Designing a nanobody against a Haloferula acyl-CoA thioester hydrolase

The target is a YbgC/YbaW family acyl-CoA thioester hydrolase from Haloferula.

Target sequence: MNTPAIEIQHLVEFHETDMAGIVHFSNFFRYMEKCEHALARQLDPTGTHFSPESESLWPRVHASCDFHSPARFGDILIIRQFVTRIGDRSITYRFEIQEKAHLCMVATGQLVLAHAKKVHGVLQPQPLPDAIRSLLEPLRIDH

Starting nanobody, numbered sequentially along the chain: EVQLVESGGGVVQPGGSLRLSCVASRIDVRLYVTAWYRQTPGNQRDWLATILVDGRTAYADSVKGRFTVSRDNAKNTVYLQMNSLRPEDTALYYCRDLTKGYWGQGTLVTVSS

In silico complex, binder last:
């Protein structure tokens, strides 16, 4: 039904697994961030808005993940990112992480990014840059 | 260096149509995101439409269903087809490269009887 903003694949490496032989839950946040950075590179290749050199800062103000089935060493994960909300000062991304061989849902997650700039050493919330809003609108899914 | 040139503006009666063109130089429209904006005197530029590299589009509510953005890669050109024009569509229309932030010079559209 909904087209993801981006889809990437990730091969699970041994060091990502735990004593139970499955991907340690904390790595799913890293998978989401990997996908988020891939989207940022696609949308903002010069780094005007999402790079360390930008005046814009994007603190995460919420991160969550629900775990539905295990992933194991050698699995290929399909990570899909969706733009679900474009707020006045924030962006909400949803993620679906699926195992490629059996097409089972491994995890679903959410990240909320806020736009800020440093003013006198303190992060101050700012409205989304118009250019960022305009870039994300074609990617936004209708609920 | 990089230039965006709008054309196709003019005077049209309410209900009429115009097609605006945005010709890019020194950038490849296949690799950059283009958006259309308009500005009335004394106001900020209002976003109207965006076309992404992969062809996905979005429109402001005020123009949805009446305006269509498209791209011709062979001509390095982005278009804004404007139908069912209303007097409130009278404005200076700009194209913008969202990737690097370049603006065109604008083309005037006047809708009056």
């Amino acid at each position: 039904m909904n087209t993801p903003a981006i889809e990437i694949q990730h091969l699970v490496e041994f060091h990502e697994t735990d004593m139970a032989g499955i991907v340690h839950f904390s790595n799913f946040f890293r998978y989401m961030e990997k996908c988020e950075h891939a989207l940022a590179r696609q949308l903002d290749p010069t780094g005007t808005h999402f790079s360390p050199e930008s005046e814009s800062l994007w603190p995460r103000v919420h991160a969550s993940c629900d775990f539905h089935s295990p992933a194991r060493f050698g699995d290929i994960l399909i990570i899909r990112q969706f733009v679900t909300r474009i707020g006045d000062r924030s962006i909400t991304y949803r993620f679906e992480i699926q195992e490629k061989a059996h097409l089972c849902m491994v995890a679903t997650g959410q990240l909320v990014l806020a736009h800020a700039k440093k003013v006198h050493g303190v992060l101050q919330p700012q409205p989304l840059p118009d250019a960022i809003r305009s870039l994300l609108e074609p990617l936004r899914i209708d609920h | 260096e990089v230039q965006l040139v709008e054309s196709g503006g003019g005077v049209v009666q309410p209900g009429g149509s115009l097609r605006l063109s945005c010709v890019a130089s020194r950038i490849d429209v296949r690799l950059y995101v283009t958006a259309w904006y308009r500005q009335t005197p004394g106001n900020q530029r209002d976003w109207l439409a965006t076309i992404l590299v992969d062809g996905r589009t979005a429109y402001a509510d005020s123009v949805k269903g009446r305006f269509t953005v498209s791209r011709d890669n062979a001509k390095n050109t982005v278009y804004l087809q404007m139908n069912s024009l209303r007097p409130e569509d009278t404005a200076l229309y700009y194209c913008r490269d969202l990737t690097k932030g370049y603006w065109g010079q604008g083309t005037l559209v006047t809708v009056s009887s």

All structures and binding outcomes described here are computed predictions, not measurements.

1. Summary for G101D: a large predicted improvement. The binder's G101, in CDR3, has no lasting contact with the target, whereas D101 rests against the target's H49. Next door, the binder's K100 loses its contact with target T46. Aspartate offers a polar partner for histidine and is less flexible than glycine, so it may help settle the loop, though this exchange of contacts hardly explains so large a gain. The mutant becomes the parent sequence, on which further edits are made.

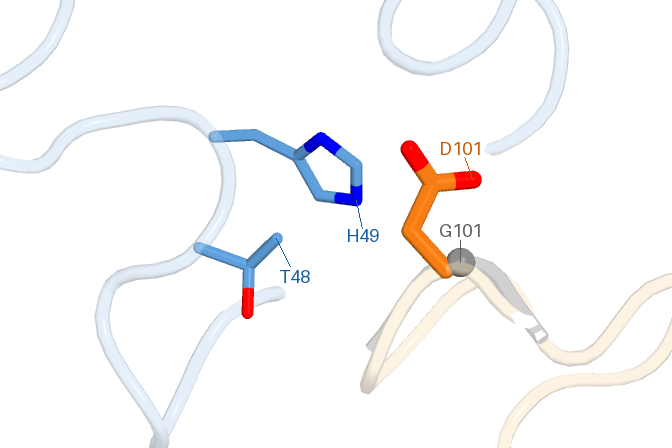
G101D near target T48 and H49, with the old side chain in gray, the new one in orange and target residues in blue. Dashes in these pictures mark polar contacts in a single prediction; the text goes by what most predictions agree on, which may be fewer bonds.

2. The predicted effect of V33S on binding is favorable. In CDR1, V33 lies against the target's L135, which the smaller serine only grazes. The binder's L52 now reaches L135, so trimming valine may let a neighboring hydrophobic side chain cover that spot. The design improves even though target H49 loses both its contact with D101 and a hydrogen bond from the backbone of binder L98. V33S is carried forward.

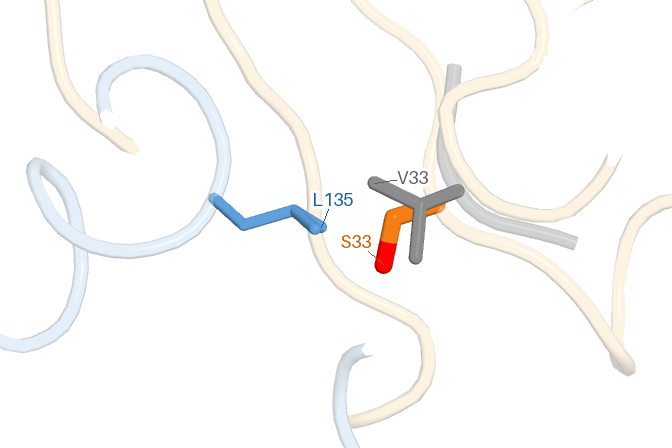
V33S beside target L135.

3. Within the binder, the T99Y change decreases its predicted affinity for the target. T99, in CDR3, sits against P45 in a target loop and makes a backbone hydrogen bond to target T46. Tyrosine keeps the P45 contact but loses the bond. Aromatic rings often pair well with proline, but this one may be too bulky to fit comfortably beside the loop. The parent sequence keeps T99.

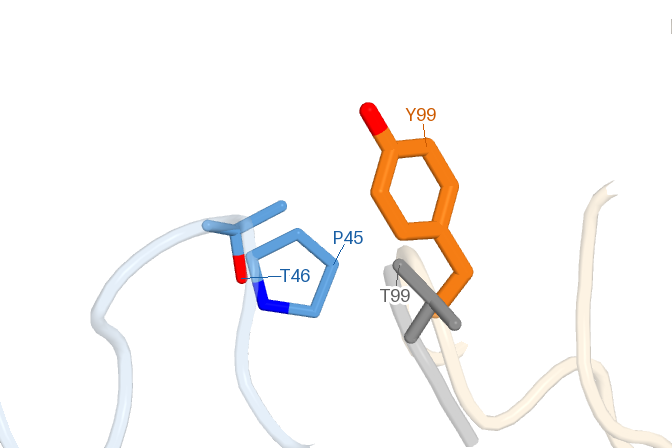
T99Y with target P45 and T46.

4. R56K is predicted to strongly disfavor complex formation. R56, in CDR2, hydrogen-bonds to the backbone of target P4 and A5 while leaning on target L139. Lysine retains the positive charge and the L139 contact, but not the hydrogen bonds. The likely lesson is that charge alone is insufficient: arginine's broad, flat guanidinium group can bridge neighboring backbone groups more readily than lysine's single amine. R56 stays.

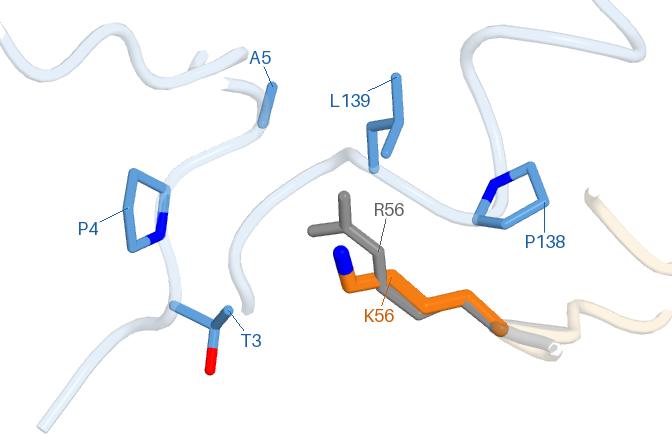
R56K with target T3, P4, A5, P138 and L139.

5. With D28P, the binder is predicted to bind the target about as tightly. Neither aspartate nor proline at this CDR1 position engages the target consistently. Removing a charge and restricting the backbone here seems to matter little, and the parent sequence is unchanged.

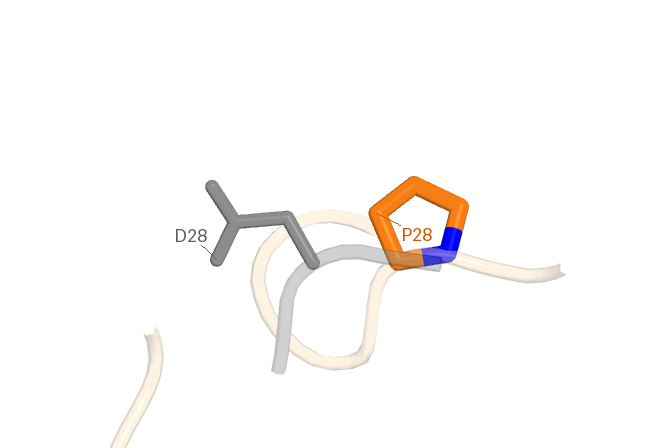
D28P, with no target residue close enough to be drawn.

6. For L52F/A58P/R96E/L98T, the predicted outcome is a large loss of affinity. The mutant cannot be placed reliably on the target, so its contacts are unknown. In the parent sequence, L52 covers target L135, P138 and L139, A58 meets target E137 and P138, and L98 lies along target A131, S134 and L135. R96 forms a salt bridge with target D130, so glutamate there would set two negative charges against each other. That is a plausible problem, but no single edit can be blamed, and none is kept.

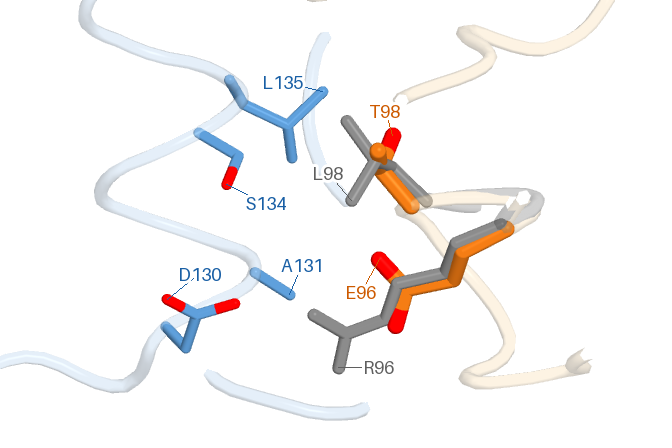
L98T and R96E laid onto the parent's pose, with target D130, A131, S134 and L135.

7. Summary for T57L/A58V/R96V/T99V: a large predicted setback. No dependable binding arrangement emerges. The binder's T57 only skims target P138 in the parent sequence, but A58, R96 and T99 all have firmer contacts. Valine at 96 cannot pair with the charge of target D130, and valine at 58 adds branching close to target E137 and P138. These possible costs cannot be separated, and the whole set is dropped.

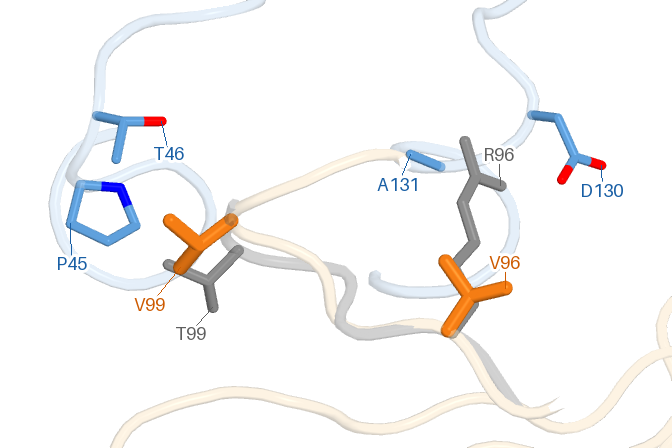
T99V and R96V laid onto the parent's pose, with target P45, T46, D130 and A131.

8. The computed effect of L98P on binding is detrimental. Proline at this CDR3 position still touches target A131 and L135 but loses leucine's contact with S134. The changes also spread: the binder's Y37 loses its hydrogen bond to S134, and R96 loses both the D130 salt bridge and its contact with A131. Proline's constrained backbone probably shifts CDR3 against the target helix, disturbing the neighboring polar interactions. L98 is retained.

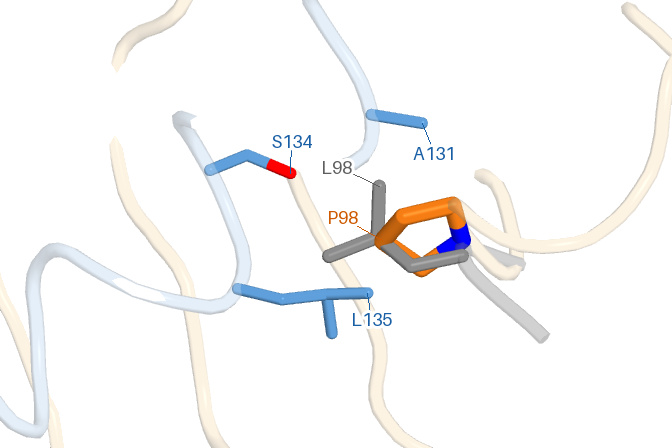
L98P with target A131, S134 and L135.

9. Within the binder, the L52Y/R96L/L98F/T99I changes sharply decrease its predicted affinity for the target. The model gives no trustworthy complex to inspect. Aromatic rings replace the two leucines that share target L135, the charged partner of target D130 disappears, and a larger side chain replaces the threonine beside target P45. Crowding and the missing salt bridge are both reasonable suspects. The parent sequence stands.

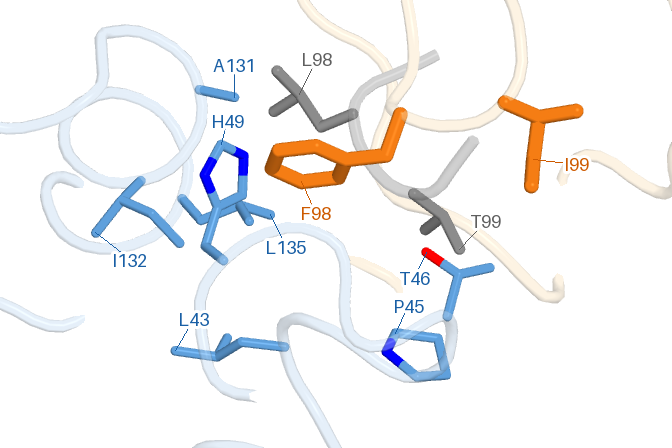
L98F and T99I laid onto the parent's pose, with target L43, P45, T46, H49, A131, I132 and L135.

10. D28P/Y32I/T34S/K100R is predicted to favor complex formation. CDR1 positions 28, 32 and 34 make no persistent target contact before or after, and R100 in CDR3 brushes target T46 just as lightly as K100 does. The contacts therefore do not explain the gain, which might come from loop shape. D28P was neutral alone, and the other edits are not tested separately, so the credit belongs to the set. This mutant becomes the parent sequence.

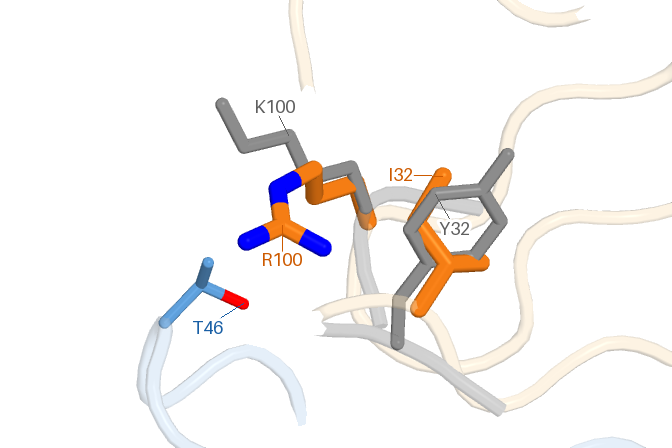
K100R and Y32I, with target T46.

11. With R96N, the binder is predicted to bind the target much less tightly. Short, uncharged asparagine loses the salt bridge to target D130 and the contact with A131, and finds no stable replacement. The binder's framework residue Y37 also loses its hydrogen bond and close contact with D130. This single edit suggests that R96 anchors a small polar network around the aspartate. It also fits the poor results of the combinations that replaced R96, without proving their cause. Arginine stays.

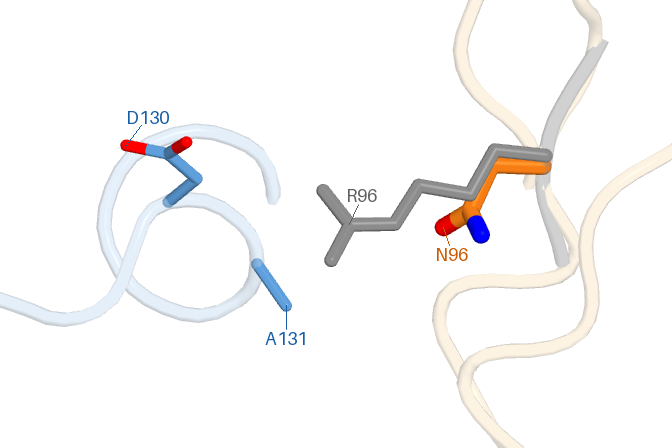
R96N with target D130 and A131.

12. For R56K, now made in the updated parent sequence, the predicted outcome is a loss of affinity. Lysine again touches target L139 but gives up the hydrogen bonds to the backbone of P4 and A5. The penalty is less severe than before, yet seeing it in two backgrounds strengthens the inference that this spot suits arginine's shape. The edit is discarded.

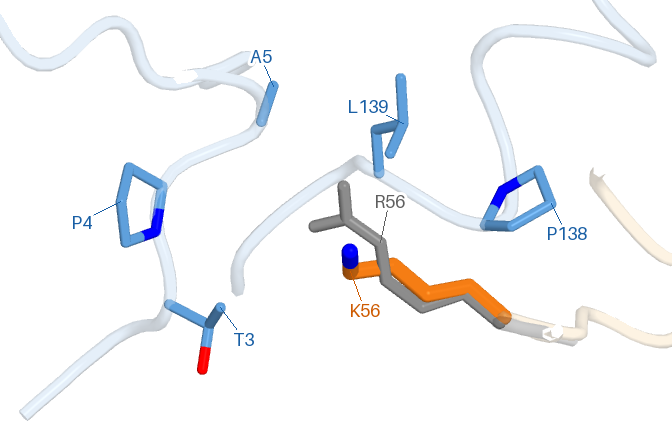
R56K in the updated parent, with target T3, P4, A5, P138 and L139.

13. Summary for A58G: a neutral change in predicted binding. Alanine's methyl group, in CDR2, rests against target E137 and P138, and glycine leaves only faint contact with them. Meanwhile, the binder's framework residue W47 gains contact with target S134, which may offset the loss. The methyl group appears dispensable, but removing it brings no advantage, so A58 remains.

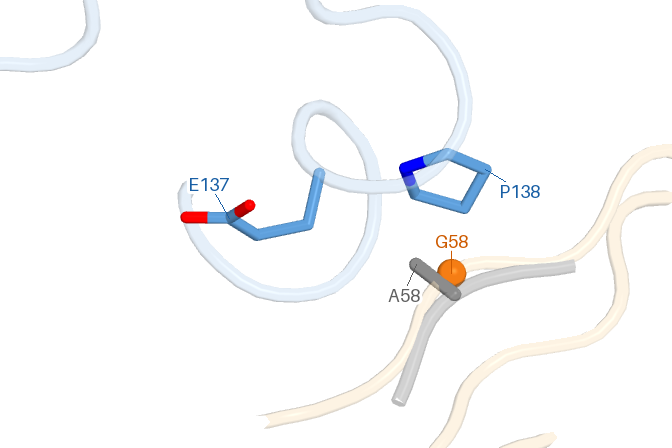
A58G with target E137 and P138.

14. The predicted effect of T99M on binding is neutral. Methionine gives up the contact with target P45 and the backbone hydrogen bond to T46, and only glances off target L43. Those interactions thus seem nonessential, and the lost bond alone is unlikely to explain the T99Y result. A flexible chain may simply find room where a rigid ring cannot. The parent sequence keeps threonine.

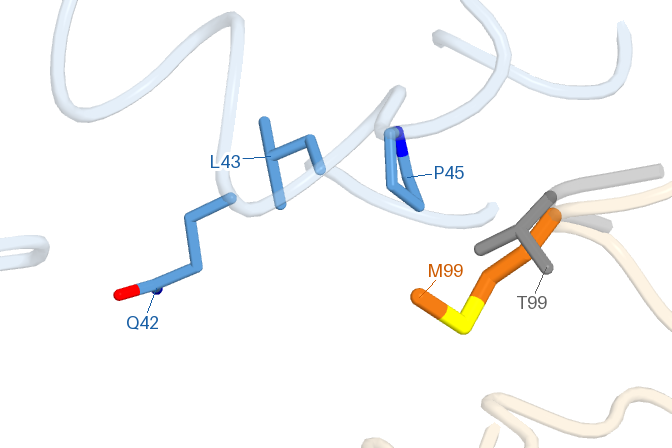
T99M with target Q42, L43 and P45.

15. Within the binder, the T50M/L52T/R96Y/L98Y changes greatly decrease its predicted affinity for the target. The mutant's position on the target is too uncertain to assign contacts. In the parent sequence, T50 in CDR2 hydrogen-bonds to the backbone of target S134 and touches P138, and methionine lacks the hydroxyl for such a bond. The other edits shrink L52, enlarge L98 and remove the charge facing target D130. Losing R96 is costly by itself, but each edit's share here is unknown. None is carried forward.

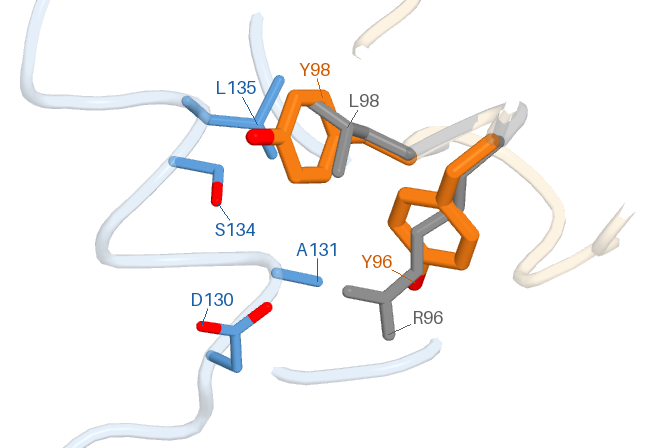
L98Y and R96Y laid onto the parent's pose, with target D130, A131, S134 and L135.

The best design is mutant 10, which carries D28P/Y32I/V33S/T34S/K100R/G101D. Its interface is modelled with confidence, and it is predicted to bind far better than the starting nanobody.

Final sequence: EVQLVESGGGVVQPGGSLRLSCVASRIPVRLISSAWYRQTPGNQRDWLATILVDGRTAYADSVKGRFTVSRDNAKNTVYLQMNSLRPEDTALYYCRDLTRDYWGQGTLVTVSS

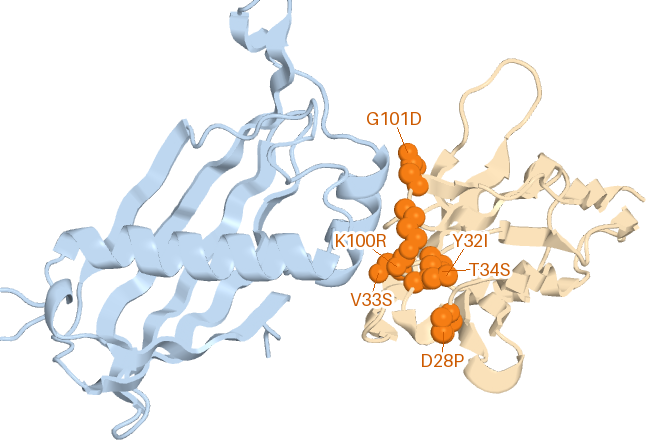
The final complex, with the target in pale blue, the binder in pale orange and side chains that differ from the start as orange spheres.

The predictions favor a binder that covers the target's helical stretch from D130 to L139 and holds it with two arginines. R96 supplies a long, positive side chain for target D130, while R56 hydrogen-bonds to the backbone of target P4 and A5. The binder's L52 and L98 provide aliphatic cover around target L135. Its Y37 offers a hydroxyl to D130 and S134, T50 offers one to the S134 backbone, and W47 rests against E137, although Y37, T50, W47 and L52 are never tested individually.

Around this core, the predictions favor serine at binder position 33 and aspartate at 101, and accept alanine or glycine at 58 and threonine or methionine at 99. They argue against lysine at 56, replacing R96, proline at 98, tyrosine at 99 and changing several core contacts at once. Every retained edit lies at the edge of the interface or outside it, so the favored approach is to preserve the central contacts and adjust the CDR1 and CDR3 residues around them.